Engineer: The target is a nuclear transport factor 2 family protein from Erythrobacteraceae, possibly one domain of it. Target sequence: MFSWLTKSRLQTARAFVEAMNGRDFAQIKNYLADDVRFIDSSGRELQSADKCLELFHRLLATAPDLQIEIGAIAERGNDILISGRSKTSTAELRGASQWRAKVEGGKIIEWQMYSNRLTPSLILLLMKDES
The binder is a nanobody of 117 residues, and its three CDR loops do most of the touching. Starting binder sequence: EVQLVESGGGLVQPGGSLRLSCVGSGRISDILATGWYRQAPGQEPEFLARIWISGVTSYADSVKGRFTISRDLAKSTVYLQMDYLKPEDTAVYYCNAPVFLATGPAWGQGTQVTVSS

Predicted structure:
């Protein structure tokens, strides 16, 4: 296997989760499209890699032990579907979760979180109202 | 960095109320959330309540309906109102605040709450 082979869309989504778990912000940034669209569990949205990185820095500061365990990952059409668990001592953020990614050109262009719990909106929790 | 100081602990009878205060100083604009925890001797620390930078609150099931977290931004203070106190609420109460781009959260020194006849 040659090292220059392009990652599949599924491999890119998995590598992004692994970069998050490793706190490798250089790789997290590398996997985000400049104009990425992040959608939290309440349907609130952020756009741009810079805003997503700010959210992720804030998330990992409030949940420094957060780990995402992938249970299943599958490609369906243009989407990558991920189910798993968020493990953390920060109670509001733990539990079973699902994610949907769109990947183009080796980069995440859309990342959506789902939860069937009373998990609060990450955007509402962590992003300060600038007005 | 950020310093947190708890106050308002003391001795109270069962069924009584106390209000704890957590006063922040330093880089308080970088605080992402402020939470209350308690620890009784020989037990693991227990999460009680949190107020996020947005003002959203959350509570542990064990205290929901009896404890209320609130804040006064002008005084850089987070409060824990504790009502209907029981002997099992006896513990040292700590406040904790994660700080943006810091190496770890700030912790207060703790304040003792004793619920006894």
């Amino acid at each position: 296997m040659f090292s220059w082979l392009t990652k599949s869309r599924l491999q890119t989504a998995r590598a992004f989760v692994e970069a998050m778990n490793g706190r490798d912000f250089a790789q997290i940034k590398n996997y985000l499209a400049d104009d990425v669209r992040f959608i939290d569990s309440s349907g609130r949205e952020l756009q741009s890699a810079d805003k997503c990185l700010e959210l992720f820095h804030r998330l990992l500061a409030t949940a420094p032990d957060l780990q995402i365990e992938i249970g299943a990952i599958a490609e369906r059409g243009n989407d990558i579907l991920i189910s798993g668990r968020s493990k953390t001592s920060t109670a509001e953020l733990r539990g079973a979760s699902q994610w949907r990614a769109k990947v183009e050109g080796g980069k995440i262009i859309e990342w959506q979180m789902y939860s069937n719990r009373l998990t609060p909106s990450l955007i509402l929790l962590l992003m300060k109202d600038e007005s | 960095e950020v310093q947190l100081v708890e106050s308002g602990g003391g001795l109270v009878q069962p069924g009584g109320s106390l209000r704890l205060s957590c006063v922040g100083s330093g880089r308080i604009s970088d605080i992402l959330a402020t939470g209350w925890y308690r620890q009784a001797p020989g037990q693991e620390p227990e999460f009680l309540a949190r107020i996020w930078i947005s003002g959203v609150t959350s509570y542990a099931d064990s205290v929901k309906g009896r404890f209320t977290i609130s804040r006064d931004l002008a005084k850089s203070t987070v409060y824990l109102q504790m009502d209907y106190l029981k002997p099992e609420d006896t513990a040292v109460y700590y406040c904790n605040a994660p700080v943006f781009l810091a190496t770890g959260p700030a912790w207060g020194q703790g304040t003792q709450v004793t619920v006894s006849s």
What does the site on the target look like?

Analyst: It is a greasy patch with charges around it. The target's L93, L124, L125 and L126 supply the grease, with A61 and T62 nearby. E54, E92, D129 and E130 are acidic, R58 and K128 are basic, and H57 sits close to R58. In the starting model, CDR2 covers the leucines and E92, while CDR1 and CDR3 cover H57, R58 and T62. All of this, structures and effects alike, is what a prediction model expects; none of it is measured, and real binding may differ.

Engineer: The first round is I53R in CDR2. I53 lies against the target's L126 and K128. What does arginine do there?

Analyst: It is predicted to stabilize the complex strongly, so it becomes the incumbent. R53 gives up the contacts with L126 and K128 and forms a salt bridge with the target's D129, plus a backbone-to-backbone hydrogen bond with E130. The binder's framework R71 also gains a salt bridge with E130. The likely reason is charge: arginine suits this acidic edge, even with the target's like-charged R58 close by.

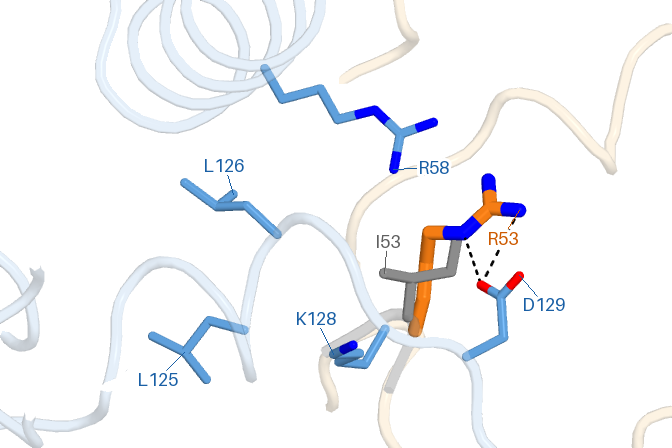
I53R, with the old side chain in gray, the new one in orange and the target's R58, L125, L126, K128 and D129 in blue. Throughout, dashed lines are the polar contacts of just the one model drawn; the text goes by what most predictions agree on, which may be fewer bonds.

Engineer: Next, four replacements together: R50Q and S54N in CDR2, P98Y and V99T in CDR3. R50 pairs with the target's E92, S54 touches L124, P98 touches T62, and V99 just grazes A61.

Analyst: Together they are predicted to destabilize the complex strongly, and the incumbent stays. The model finds no trustworthy placement for this variant, so there are no new contacts to read. Losing R50's positive charge opposite E92 is a plausible contributor, but the four can't be separated.

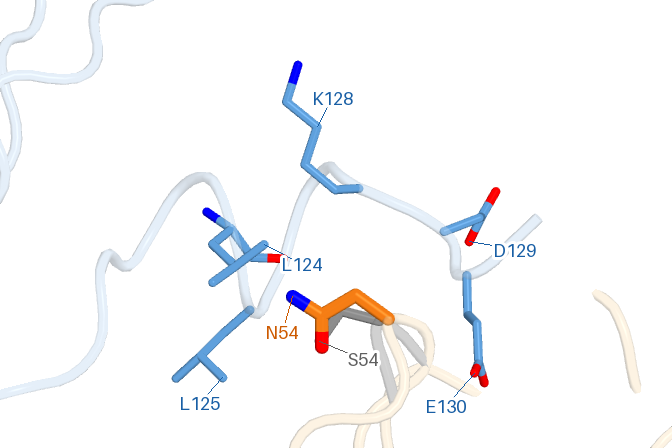
S54N, with the variant laid onto the earlier design's pose, near the target's L124, L125, K128, D129 and E130.

Engineer: A33L is a single replacement in CDR1, at a residue with no steady contact to the target. Does a larger side chain matter there?

Analyst: Yes, it is expected to hurt badly, and the incumbent is unchanged. Again the model can't place the binder reliably. The contacts don't explain why; the added bulk may disturb the loop's surroundings.

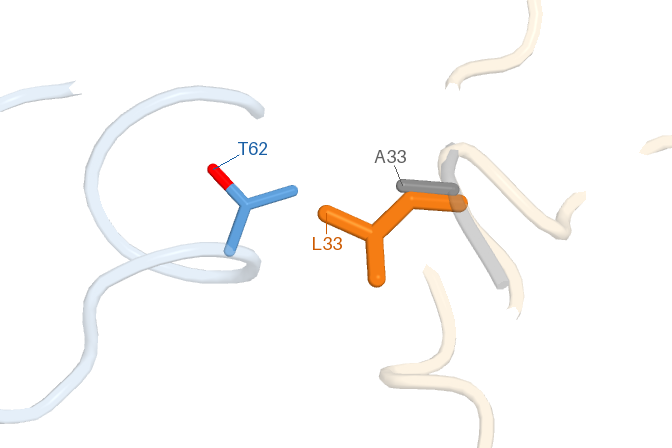
A33L, with the target's T62.

Engineer: Now F100E in CDR3. F100 rests on the target's H57 and R58. What happens when that ring becomes an acid?

Analyst: It is predicted to be harmless, leaving the complex about as stable as before, and it is not carried forward. E100 loses H57 but gains a salt bridge with the target's R58. It also sits near E54, another acid, so attraction and repulsion may roughly cancel. Elsewhere, the binder's R50 packs against E92 and W52 reaches L93.

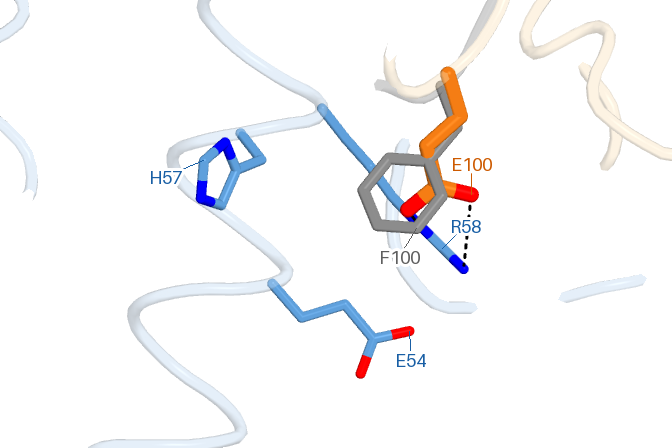
F100E, with the target's E54, H57 and R58.

Engineer: This round combines D30G in CDR1, S54A and V56I in CDR2, and P98A in CDR3. D30 has no steady contact; V56 sits on the target's L124 and L125.

Analyst: The set is predicted to be helpful, by a clear margin, and all four replacements join the incumbent. I56 stays on the two leucines, A98 stays on T62, and A54 lightly brushes the stretch from L124 to E130. G30 still touches nothing steadily. R50 now packs on E92 and W52 on L93. Isoleucine's extra grease probably suits the leucines, but the gain belongs to the set, not to any one member.

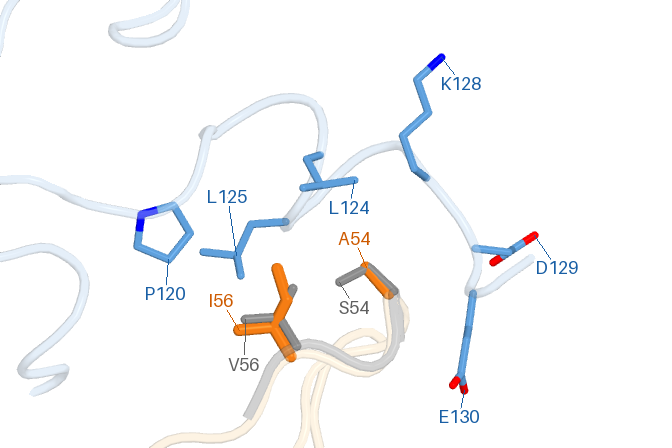
S54A and V56I, with the target's P120, L124, L125, K128, D129 and E130.

Engineer: Four more: L32H in CDR1, R53H in CDR2, and F100D and L101I in CDR3. L32 packs on the target's R58 and T62, and L101 on H57.

Analyst: As a group they are expected to hurt severely, so the incumbent holds. H32 keeps R58 but loses T62. H53 only grazes L125 and D129, without the salt bridge. D100 leaves H57 and R58 for a light touch on A61, while I101 moves to F25, L60 and A61. W52 also loses T90 and its hydrogen bond to E92. The weakened charge pairing at D129 may matter, though the blame can't be divided.

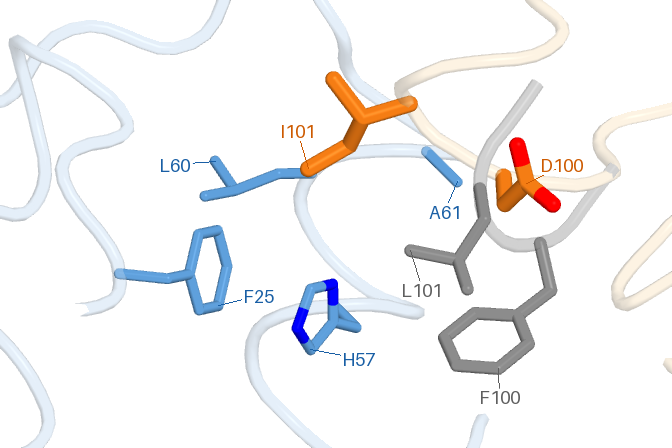
L101I and F100D, with the old binder laid onto the new pose, near the target's F25, H57, L60 and A61.

Engineer: What about R50H and R53K in CDR2 with V99D and F100E in CDR3?

Analyst: That combination is predicted to destabilize the complex strongly; it is dropped. H50 keeps a hydrogen bond to the target's E92 but not the salt bridge. K53 still pairs with D129, and E100 pairs with R58. D99 stays a marginal neighbor of A61. Meanwhile W52 loses L93 and L101 loses H57. Weaker charge pairing at E92 is one possible cause among four changes.

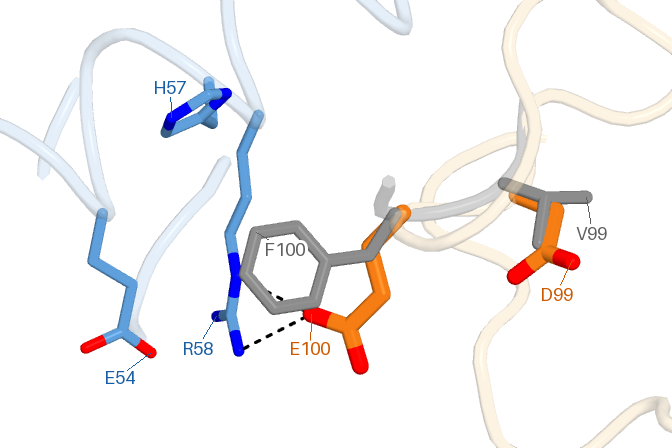
F100E and V99D, with the target's E54, H57 and R58.

Engineer: The next set is L32E in CDR1, W52Q and I56W in CDR2, and F100Y in CDR3. W52 spans the target's T62, T90, E92, L93, L125 and L126, and hydrogen-bonds to E92.

Analyst: The prediction is strongly harmful, and the incumbent remains. No reliable placement emerges. Glutamine can't replace tryptophan's broad aromatic surface, which may be part of the problem, but no single replacement can be singled out.

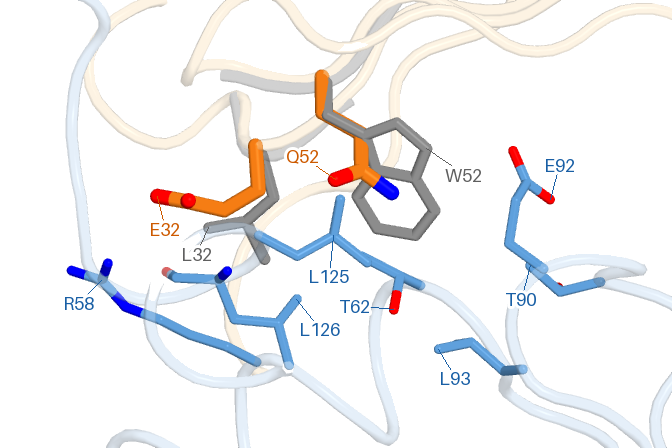
W52Q and L32E, with the variant laid onto the earlier design's pose, near the target's R58, T62, T90, E92, L93, L125 and L126.

Engineer: And L32I, W52D, A54S and A98I, across all three CDRs?

Analyst: They too are expected to hurt badly when combined, and none is kept. The binder has no dependable predicted position. W52D swaps a large greasy ring for a small acid facing the target's E92, so repulsion is a reasonable suspicion, not an isolated cause.

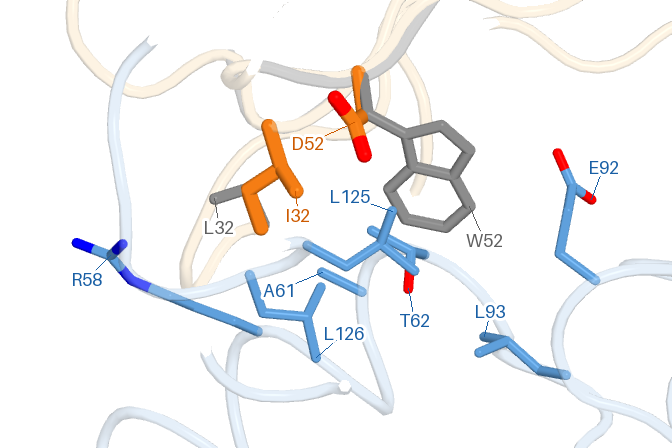
W52D and L32I, with the variant laid onto the earlier design's pose, near the target's R58, A61, T62, E92, L93, L125 and L126.

Engineer: Here is a lone replacement in CDR1: L32F, from one greasy side chain to a larger, aromatic one.

Analyst: It is predicted to be very harmful, so leucine stays. F32 still packs on the target's R58 and T62, but the binder's W52 loses T90. The ring's extra size may be what unsettles the neighborhood; the contact list alone hardly accounts for so large a drop.

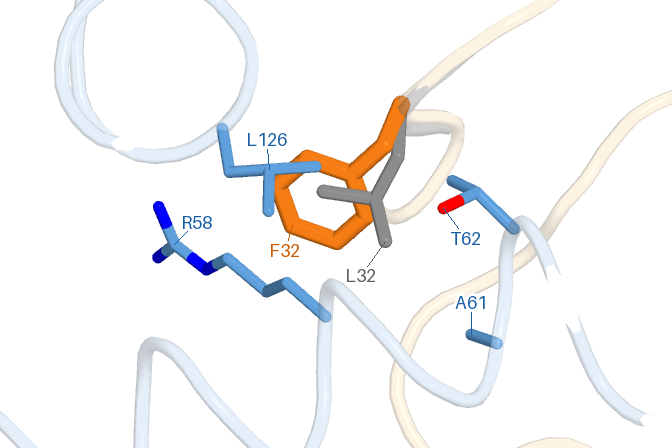
L32F, with the target's R58, A61, T62 and L126.

Engineer: A54L puts a bigger greasy side chain in CDR2, near the target's L124. Does more contact pay?

Analyst: Not here: the complex is predicted to be strongly destabilized, and A54 stays. L54 does pack on L124, K128 and E130, where alanine only brushes. But W52 loses T90 and L93, and L101 loses H57. Leucine's bulk probably costs more elsewhere than it earns locally.

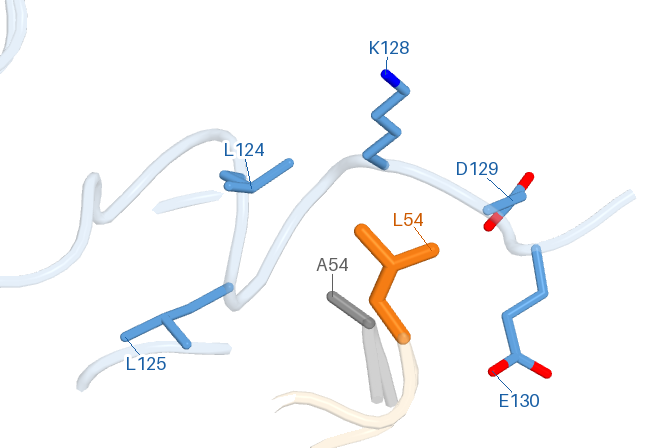
A54L, with the target's L124, L125, K128, D129 and E130.

Engineer: In CDR3, A98Q replaces a small side chain with a longer, polar one beside the target's T62.

Analyst: This one is expected to hurt a great deal, and the incumbent keeps alanine. Q98 still packs on T62, yet L101 loses its contact with H57. Size or polarity could be at fault, and the contacts don't say which.

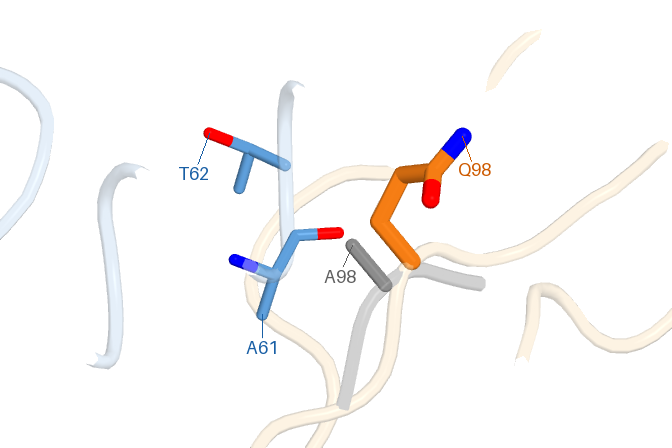
A98Q, with the target's A61 and T62.

Engineer: Back to position 53 in CDR2. R53S takes away the charge but leaves a polar group.

Analyst: It is predicted to destabilize the complex, plainly though less drastically than many others, and R53 is retained. S53 keeps a hydrogen bond to the target's D129 and the backbone one with E130, but the salt bridge is gone. Losing that charge pairing is the likely cost.

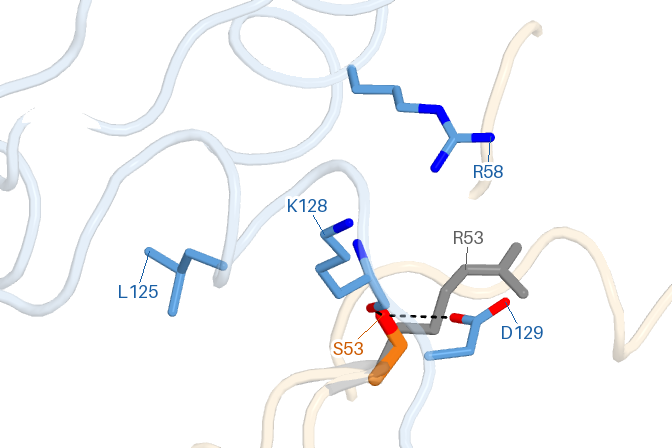
R53S, with the target's R58, L125, K128 and D129.

Engineer: F100Y now comes alone in CDR3. The ring stays and gains a hydroxyl.

Analyst: By itself it is predicted to be helpful, clearly so, and Y100 enters the incumbent. It holds on to the target's H57 and R58 and adds E54. A plausible reading is that tyrosine keeps the aromatic surface while its hydroxyl suits the charged surroundings.

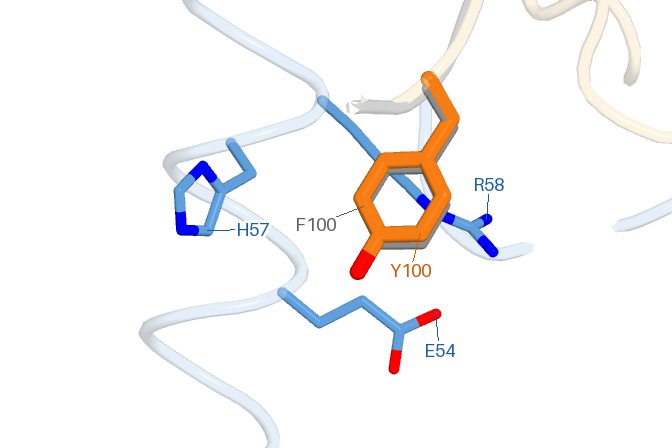
F100Y, with the target's E54, H57 and R58.

Engineer: The following round has L32P, R50L, Y100I and L101V together.

Analyst: The group is predicted to be strongly harmful, and the incumbent stands. The model can't settle on a placement. R50L removes the positive charge facing the target's E92, a likely contributor, but its share is unknown.

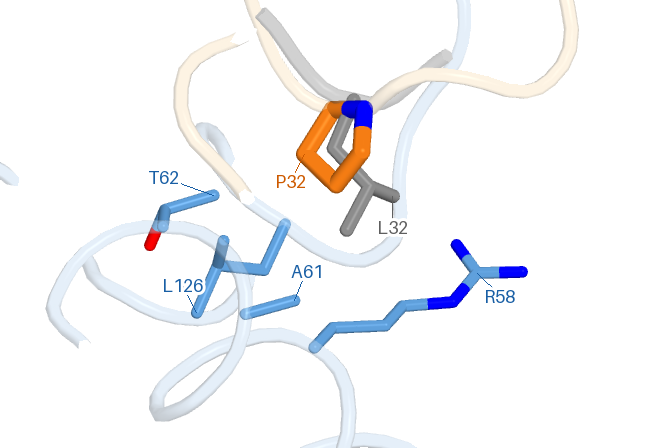
L32P, with the variant laid onto the earlier design's pose, near the target's R58, A61, T62 and L126.

Engineer: Could an aromatic ring serve at position 53? The replacement is R53Y.

Analyst: It is expected to hurt severely, so arginine remains. Y53 packs on the target's K128 but has no salt bridge with D129, and the binder's R71 loses its own with E130. The loss of charge pairing along this acidic edge probably outweighs the new contact.

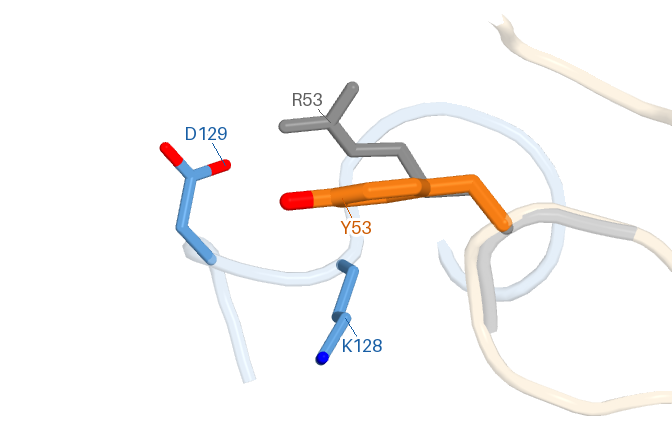
R53Y, with the target's K128 and D129.

Engineer: And L32R, R53L, A54K and L101G in one set?

Analyst: Combined, they are predicted to destabilize the complex strongly, and the incumbent is untouched. No reliable placement appears. R32 would bring positive charge toward the target's R58 while L53 gives up the charge facing D129; both are suspects, neither is proven.

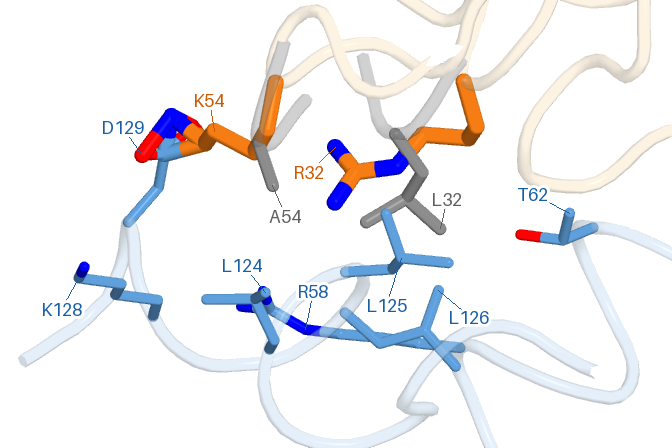
L32R and A54K, with the target's R58, T62, L124, L125, L126, K128 and D129.

Engineer: Which design stands at the end, and how does it compare with the start?

Analyst: The incumbent from the F100Y round. It carries D30G, I53R, S54A, V56I, P98A and F100Y, and is predicted to form a far more stable complex than the starting design. Final binder sequence: EVQLVESGGGLVQPGGSLRLSCVGSGRISGILATGWYRQAPGQEPEFLARIWRAGITSYADSVKGRFTISRDLAKSTVYLQMDYLKPEDTAVYYCNAAVYLATGPAWGQGTQVTVSS

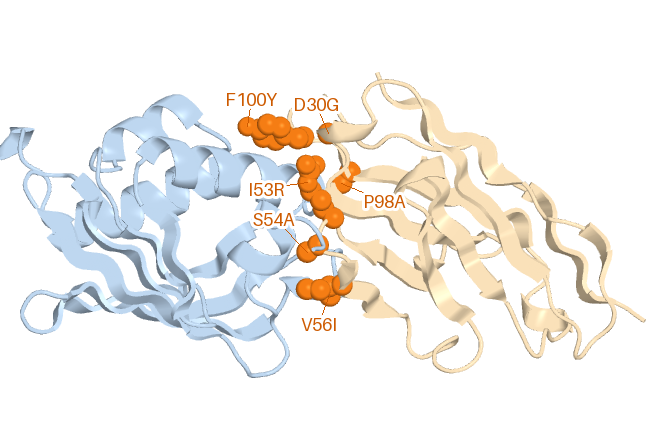
The whole final complex, with the target in pale blue, the binder in pale orange and the side chains that differ from the start as orange spheres.

Engineer: So what does this target want from a binder?

Analyst: The predictions favor charge at the acidic edge and compact, greasy contact in the middle. Position 53 has the clearest case: arginine facing D129 beats isoleucine, serine and tyrosine in single replacements. R50 pairs with E92, and every set that removes it fares badly, though always in company. W52 spans the leucines and bonds to E92; its replacements also come only in sets, so keeping it is sensible rather than proven.

At position 100, an aromatic side chain over H57 and R58 works, and tyrosine, which also reaches E54, is favored over phenylalanine. Position 32 favors leucine, since even phenylalanine hurts. Positions 54 and 98 favor alanine over the larger leucine and glutamine, respectively, and A33 also tolerates leucine poorly. I56 suits L124 and L125, but its benefit is known only as part of a set. L101, on H57, is changed only in sets that fail, so leucine is the cautious choice.

What to avoid is losing the positive charges that face E92 and D129, or adding bulk to small positions for the sake of local contact. A54L touches more of the target and is still predicted to hurt.